# Fitting a minibinder to a tRNA-specific adenosine deaminase

The binder covers a patch of the tRNA-specific adenosine deaminase from Opitutae made of a short strand, a neighboring helix and their flanking loops. This surface mixes nonpolar side chains with charged ones.

Target sequence: MNDKQACEALRMVNSLAAKAKNNGKHPFAAVLLAEDTETILLSACNVSTVKHAEIELVRKAAEIYDSEFLWRCTLVTNFEPCAMCTGAIYWANVGRIVYGASETELIKLTGTHKENPTLRMPCREIIKAGAKQIQVLGPYDCVQGEILELHRNFWL

Starting minibinder, 77 residues: GEEEELLARLKELVKSGDLEEFIKVLEELASSIKSPELRAAAYVTIREVLDGELDMQEALNAMKVFLRRARELEAQQ

Predicted starting complex, target first:
Amino acid sequence: MNDKQACEALRMVNSLAAKAKNNGKHPFAAVLLAEDTETILLSACNVSTVKHAEIELVRKAAEIYDSEFLWRCTLVTNFEPCAMCTGAIYWANVGRIVYGASETELIKLTGTHKENPTLRMPCREIIKAGAKQIQVLGPYDCVQGEILELHRNFWL
Amino acid sequence: GEEEELLARLKELVKSGDLEEFIKVLEELASSIKSPELRAAAYVTIREVLDGELDMQEALNAMKVFLRRARELEAQQ
């Protein structure tokens, strides 16, 4: 997956996050792409405190697709997955993670907001602790401003 | 062939939103899968559509994956 493809996918994910925001939900979204890096197999948004977009996506994917298939797939998400979500992606065996904006940038927007008490653990460090060679791509400057802008007004 | 015609019909049914006929065509395709694991996954997909956990386009994409994998396994034999 090249940078142009990643940026296009991230913009589509950000539009899903914008729809979630318009429905009063936290503006987070994720999609699962097939091996072709174009076909959207599944999409998800945040549901609740534990049911993050990535968790809901992985839960649905694991019901349908086996681990060998998921290894060839790409999870695209607007923000760097948290430690909980990274662990779920790892065990589901999704072979590539693409994120638009870093968790560090999210923390700057949310600060100490009680609805988003962010863990400070980069997803790459969690992946490095495991034996799987999951590819992690991001952040992407092409979309980071658009993603952060969606959140700026939400946490006030 | 017949499989390609049924997949094309599924694409049209996604556009029209005819869920009842969509499920019938999915069931026909699922029943044609020889691999028990892939056939079970196809029936799980049908259940998830009926439960509202998958939309019609997501189910069509999943079915295409199952059929491609099923035909690859059959070609190995």
């Amino acid at each position: 997956m090249n940078d142009k493809q990643a940026c296009e996918a991230l913009r589509m994910v950000n539009s899903l996050a914008a729809k979630a925001k318009n429905n009063g939900k936290h503006p987070f979204a994720a999609v699962l792409l097939a091996e072709d890096t174009e076909t959207i197999l599944l999409s998800a948004c945040n549901v609740s405190t534990v049911k993050h977009a990535e968790i809901e996506l992985v839960r649905k994917a694991a019901e349908i697709y086996d681990s060998e298939f998921l290894w060839r797939c790409t999870l695209v998400t607007n923000f760097e997955p948290c430690a909980m979500c990274t662990g779920a992606i790892y065990w589901a065996n999704v072979g590539r993670i693409v994120y638009g904006a870093s968790e560090t940038e999210l923390i700057k927007l949310t600060g100490t907001h009680k609805e988003n008490p962010t863990l400070r653990m980069p997803c790459r460090e969690i992946i490095k602790a495991g034996a799987k060679q999951i590819q992690v791509l991001g952040p992407y400057d092409c979309v980071q401003g658009e993603i952060l802008e969606l959140h700026r007004n939400f946490w006030l | 062939g017949e499989e390609e015609e049924l997949l094309a019909r599924l694409k049209e049914l996604v556009k029209s939103g005819d869920l009842e006929e969509f499920i019938k065509v999915l069931e026909e395709l699922a029943s044609s899968i020889k691999s028990p694991e892939l056939r079970a996954a196809a029936y799980v997909t049908i259940r998830e559509v009926l439960d509202g956990e998958l939309d019609m386009q997501e189910a069509l994409n999943a079915m295409k994956v199952f059929l491609r994998r099923a035909r690859e396994l059959e070609a190995q034999q």

All structures and effects here come from computational prediction, and none is measured in a lab. Each candidate applies one or more swaps to the parent, the best design so far. Target residues are always labeled as such, and all others belong to the binder.

At the start, the binder's fourth helix supplies most contacts. E58 and N61 hydrogen-bond to the backbone of target S43 and I40, respectively, while A62, V65 and F66 gather around target Y65. In the preceding loop, E53 forms a salt bridge with target R59, and L54 rests on target I64.

## Candidate 1

K24->R + L54->V leaves predicted binding about the same, so the parent stays. Position 24, in helix 2, makes no lasting target contact with either side chain. The shorter valine at 54 loses leucine's contact with target I64, and the binder adopts a different pose, which may compensate.

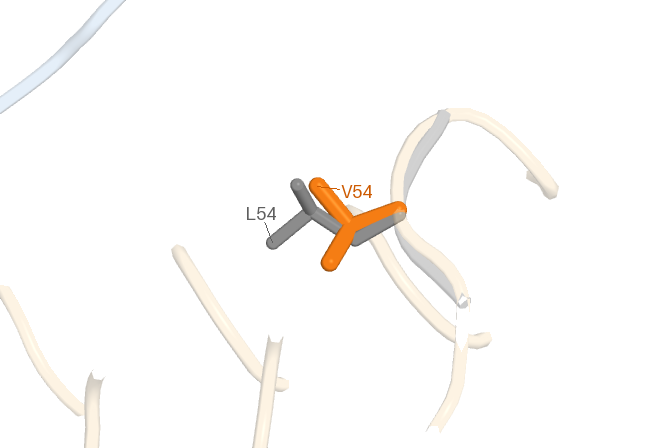
L54->V with the old binder laid onto the new pose, old side chain gray and new orange; target residues, blue in close-ups, are too distant to appear here. In every panel, a dashed line is a polar contact in that particular model; some don't hold up in repeat predictions, and the text doesn't count them.

## Candidate 2

R69->Y has a negative predicted effect and is dropped. R69, in helix 4, only grazes target E68, yet with tyrosine the binder cannot be placed reliably. Arginine's positive charge may suit the acidic target D66 and E68 more than that light contact suggests.

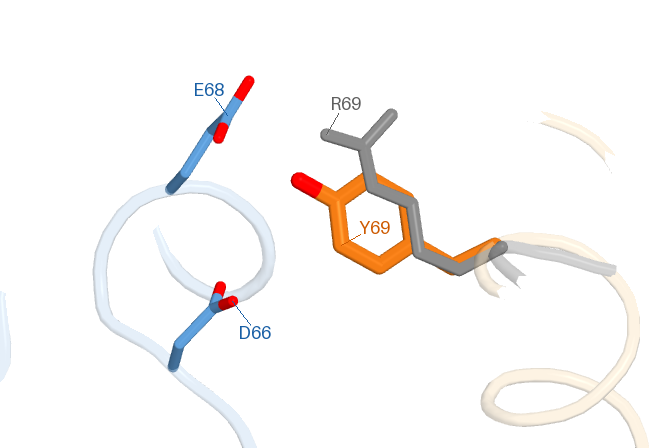
R69->Y laid onto the parent's pose, beside target D66 and E68.

## Candidate 3

With E58->K + A62->D + R69->Q, predicted binding is weaker, and the parent remains. Beforehand, E58 lies against target L42 and bonds to the strand backbone, A62 meets target Y65, and R69 brushes target E68. Afterward, no dependable pose emerges. All three swaps alter charge along helix 4, so any could contribute.

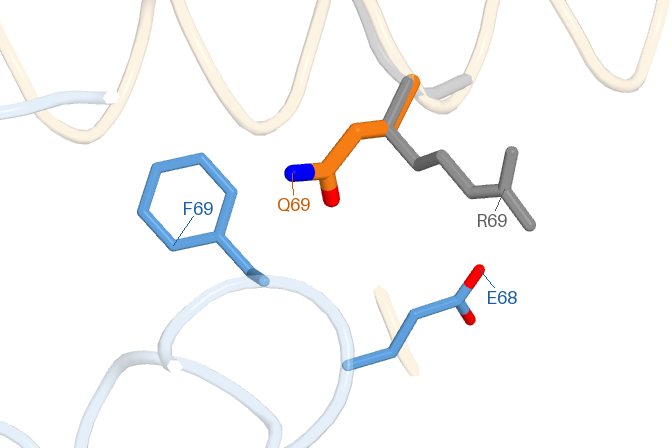
R69->Q laid onto the parent's pose, near target E68 and F69.

## Candidate 4

L54->F + E58->R is neutral in prediction and is not kept. The binder shifts: F54 lies against target I40 and L41, and R58 against target I40. The E53 salt bridge and N61 hydrogen bond disappear, but E48 also escapes the like charge of target E63. New packing joins A41, V44 and V65 to target Y65, I64 and A34, respectively. These gains and losses seem to balance.

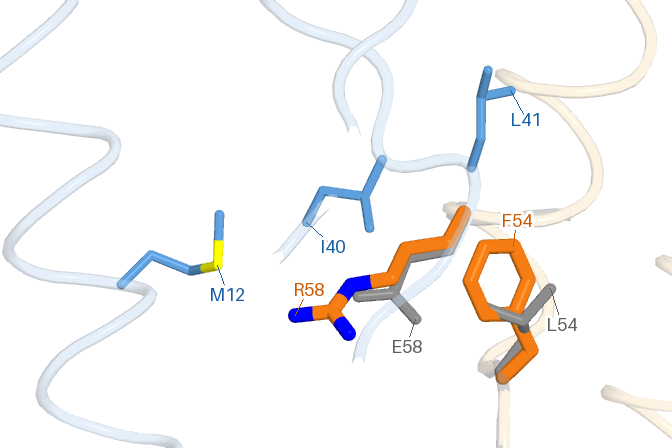
L54->F + E58->R with target M12, I40 and L41, the old binder laid onto the new pose.

## Candidate 5

R69->E makes predicted binding weaker and is discarded. Arginine's light contact with target E68 gives way to an uncertain placement. An acid here could repel that target glutamate. Since uncharged tyrosine also falls short, losing arginine's charge or reach is a plausible shared cause.

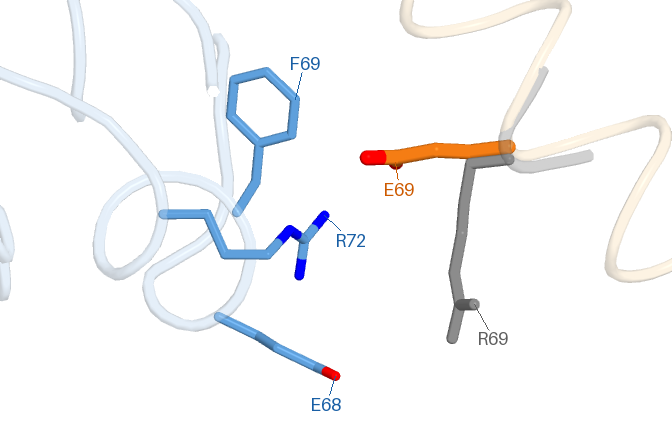
R69->E alongside target E68, F69 and R72.

## Candidate 6

For E58->Y + A62->D, the predicted effect is negative, so the parent stands. E58 holds the target strand and A62 sits against target Y65, whereas the variant has no trustworthy pose. Tyrosine may fit the strand poorly, or aspartate may be costly to bury beside an aromatic ring.

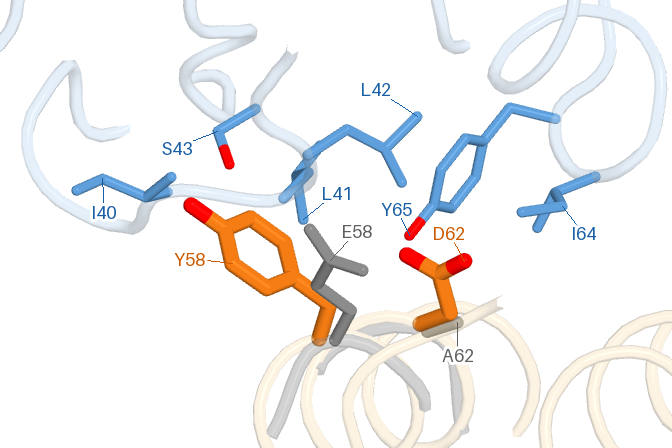
E58->Y + A62->D laid onto the parent's pose, with target I40 to S43, I64 and Y65.

## Candidate 7

T45->A gives stronger predicted binding and becomes the parent. T45, in helix 3, only skims target I64, and alanine has no persistent contact at all. The gains appear elsewhere: E53 adds a salt bridge to target K60, L54 reaches target L42, and E58 meets target L41. Removing a branched side chain may let the surfaces settle together, and alanine also favors a helix.

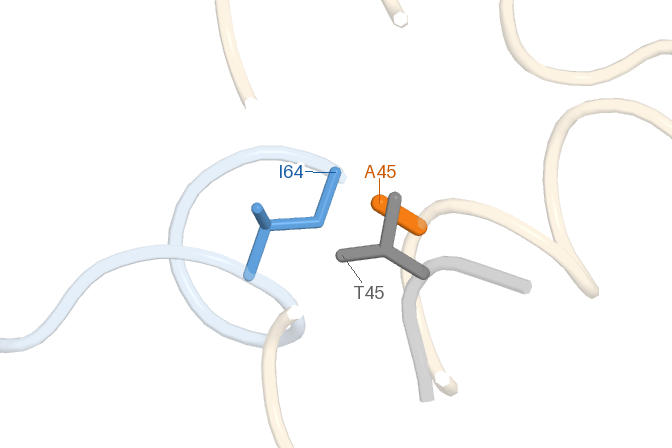
T45->A next to target I64.

## Candidate 8

V44->L + E58->V has a strongly negative predicted effect and is set aside. In the parent, V44 of helix 3 lightly touches target E63 and I64, while E58 hydrogen-bonds to both the backbone and side chain of target S43. The variant's pose is unresolved. Valine's side chain cannot make those bonds, though crowding by the larger leucine could also matter.

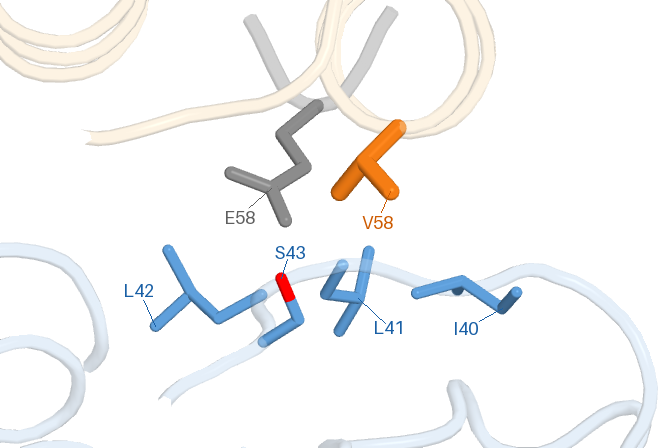
E58->V facing target I40, L41, L42 and S43.

## Candidate 9

After F66->Y, predicted binding is essentially unchanged, and the parent keeps F66. Phenylalanine nestles against target I64 and Y65, whereas tyrosine hydrogen-bonds to the backbone of target I64. E58 takes over the salt bridge to target K60 from E53, and some packing on the target strand is lost. Either aromatic residue appears acceptable.

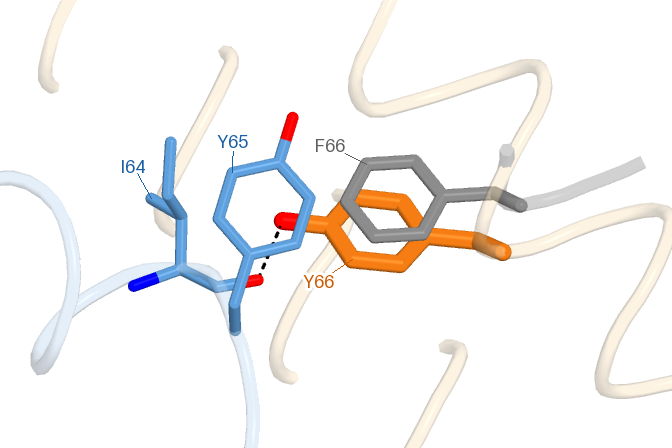
F66->Y beside target I64 and Y65.

## Candidate 10

The predicted effect of E58->Y + F66->E is negative, and neither swap is retained. The parent's contacts from E58 to the target strand and from F66 to target I64 and Y65 have no reliably modelled replacements. Glutamate is probably a poor substitute for a ring on that nonpolar patch, but its share cannot be separated from the swap at 58.

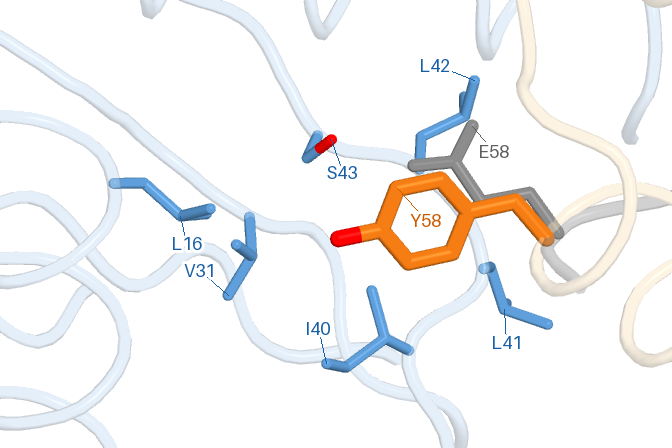
E58->Y laid onto the parent's pose, among target L16, V31 and I40 to S43.

## Candidate 11

A41->V + A62->I makes predicted binding much weaker, leaving the parent in place. A41, in helix 3, just reaches target I64, and A62 rests on target Y65. With both enlarged, the binder finds no convincing position. The new side chains are still nonpolar, so a lack of room at one or both sites is a reasonable inference.

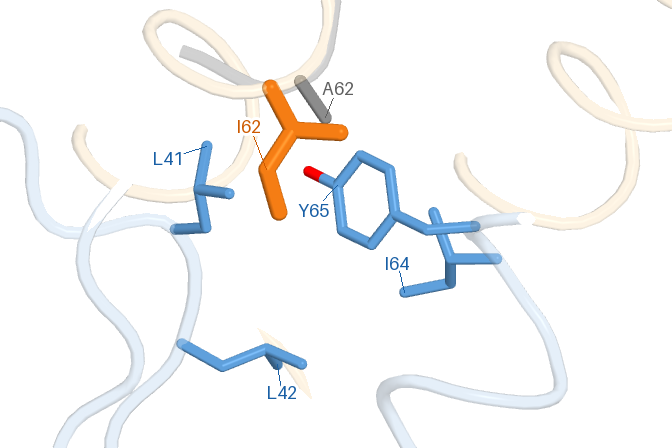
A62->I laid onto the parent's pose, with target L41, L42, I64 and Y65.

## Candidate 12

E53->D + E58->D + F66->L carries a large negative predicted effect and is rejected. In the parent, E53 pairs with target R59 and K60, E58 bonds to target S43, and F66 covers target I64 and Y65. The variant cannot be positioned with confidence. Aspartate keeps the charge but may lack the reach, and leucine lacks the flat ring. Conservative swaps can evidently be costly.

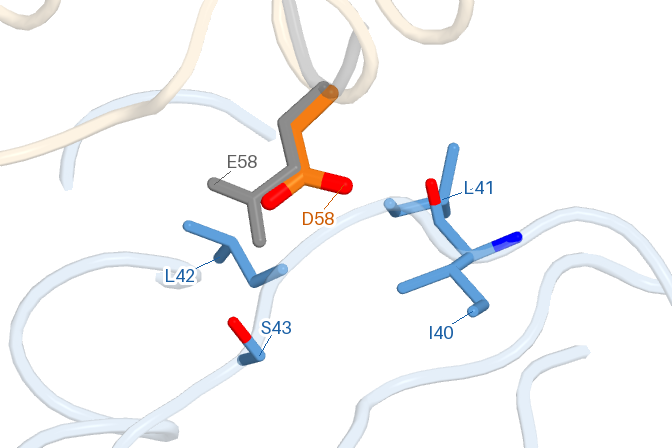
E58->D laid onto the parent's pose, opposite target I40 to S43.

## Candidate 13

For E20->P + A41->G + L50->R, the predicted effect is positive, and all three pass into the new parent. Positions 20 and 50, in helices 2 and 3, have no stable target contact before or after. G41 grazes target I64, as alanine does. Nearby, however, V44 now presses against target I64, and R47 forms a salt bridge with target E63. Glycine may let helix 3 approach more closely, although this candidate does not isolate it.

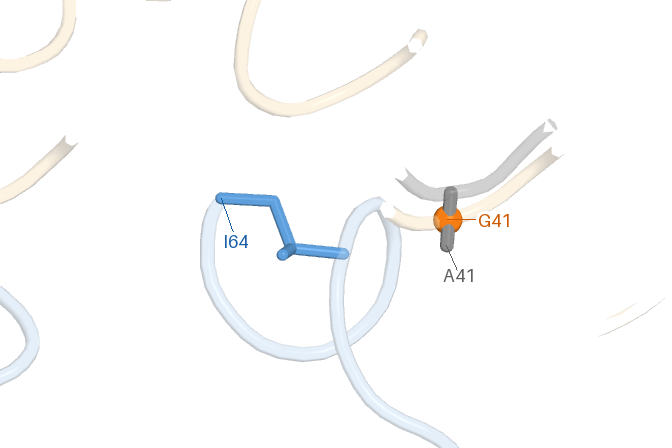
A41->G near target I64.

## Candidate 14

L73->I makes no appreciable difference to predicted binding, so L73 stays. Neither side chain engages the target from this position late in helix 4, which fits the neutral result.

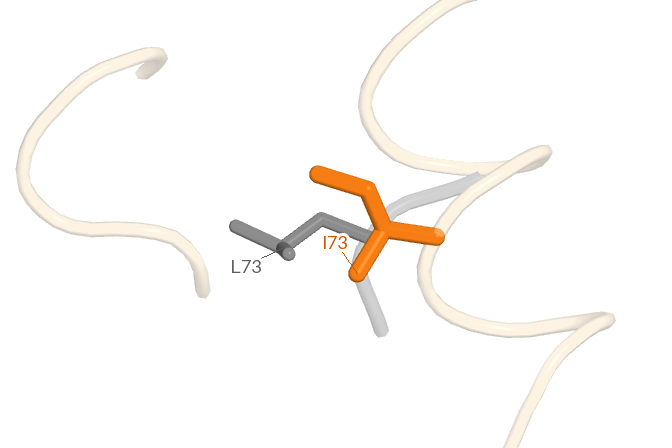
L73->I, with no target residue near enough to draw.

## Candidate 15

With E58->Q + A62->Q, predicted binding is far weaker, and the parent is unchanged. E58 grips the target strand and A62 lightly meets target Y65, but the variant has no credible pose. Glutamine at 58 preserves length while changing charge and hydrogen bonding. At 62 it adds bulk where space may be scarce. Either could account for the loss.

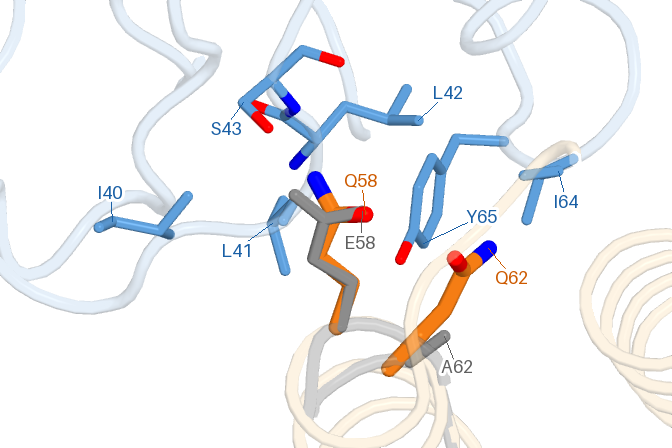
E58->Q + A62->Q laid onto the parent's pose, with target I40 to S43, I64 and Y65.

## Candidate 16

E4->D + E48->L makes predicted binding much stronger, and this candidate becomes the parent. Position 4, in helix 1, has no regular target contact in either form. Position 48, in helix 3, lies against target I64 both before and after, so the contacts alone do not explain the gain. Leucine is a better chemical match for isoleucine, and it removes an acid that sits near target E63 in the starting design. That makes it the likelier contributor, though it is not tested alone.

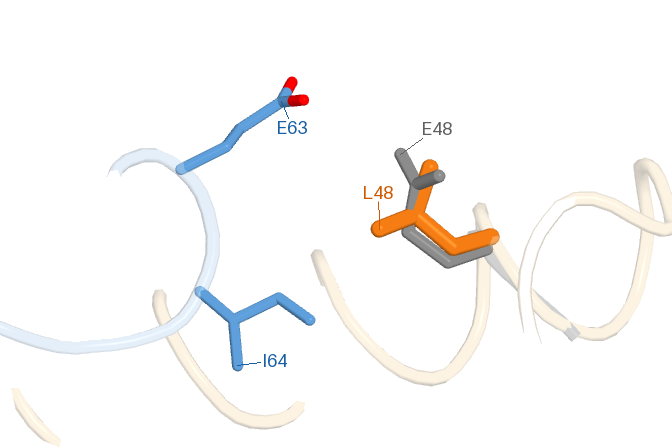
E48->L beside target E63 and I64.

## Candidate 17

The predicted effect of G41->A + A45->G + V65->A is strongly negative, so none is carried forward. A41 now bears on target I64, while V44 and L54 lose their hold on it. Position 45 skims that residue either way. A65 keeps the contact with target F69 but loses target Y65. A new salt bridge from R69 to target E68 is not enough to compensate. Thinner nonpolar packing is a plausible cause, and glycine at 45 may also loosen the helix.

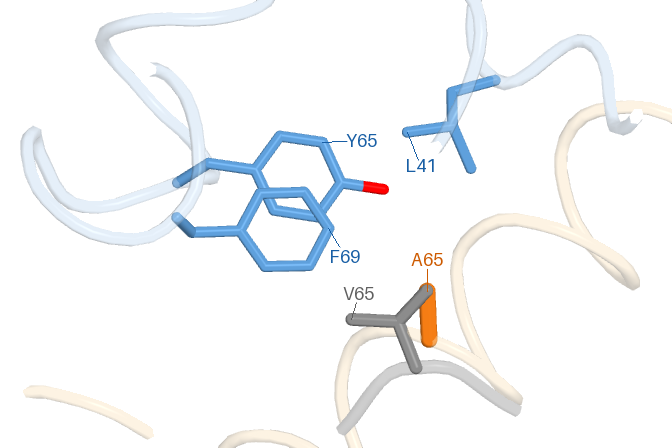
V65->A among target L41, Y65 and F69.

## Candidate 18

L54->I has a neutral predicted effect, and the parent keeps leucine. Isoleucine retains the contact with target L42 but gives up target I64, and E53 stops packing against target K60. This loop position again seems tolerant of different nonpolar shapes.

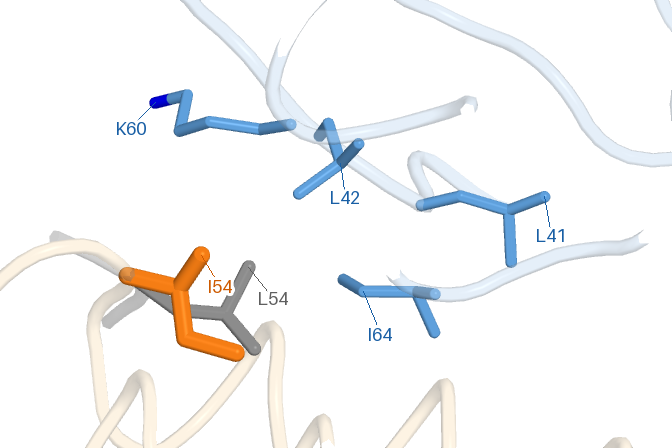
L54->I with target L41, L42, K60 and I64.

## Candidate 19

After E2->R + E21->S + E72->A, predicted binding stays about level, and the swaps are not adopted. These positions, in helices 1, 2 and 4, form no sustained target contacts before or after. V65 loses its packing against target Y65, for no reason evident from the contacts.

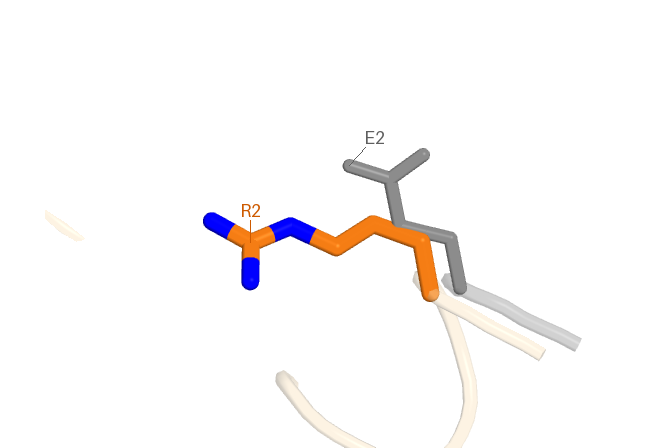
E2->R, with no target residue close enough to show.

## What the target wants from a binder

The best design is candidate 16, with a confidently modelled interface and much stronger predicted binding than the start. It carries E4->D + E20->P + A41->G + T45->A + E48->L + L50->R.

Final sequence: GEEDELLARLKELVKSGDLPEFIKVLEELASSIKSPELRAGAYVAIRLVRDGELDMQEALNAMKVFLRRARELEAQQ

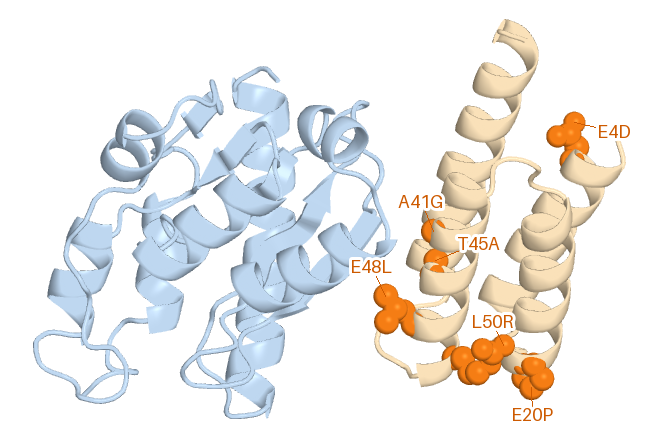
The final complex, target pale blue and binder pale orange, with side chains that differ from the start as orange spheres.

The predictions favor a nonpolar center. V44, L48, L54 and F66 surround target I64, while V65 covers target Y65 and F69. Position 54 accepts several hydrophobic side chains, sometimes with a changed pose, and 66 accepts phenylalanine or tyrosine. Small residues are favored alongside them: glycine at 41 and alanine at 45 and 62, though only the alanine at 45 is supported by a single swap.

Around that center, the predictions favor matched polar groups. E58 hydrogen-bonds to target S43, and N61 to the backbone of target I40. E53 pairs with target R59 and K60, R47 with target E63, and R69 with target D66.

They argue against tyrosine or glutamate at 69 and, on the evidence of combined swaps, against bulk or charge at 62, added bulk at 41, and losing the ring at 66. Glutamate is the favored choice at 58. It is never swapped alone, but every candidate replacing it has weaker predicted binding, except the one with R58 and F54, which shifts its pose.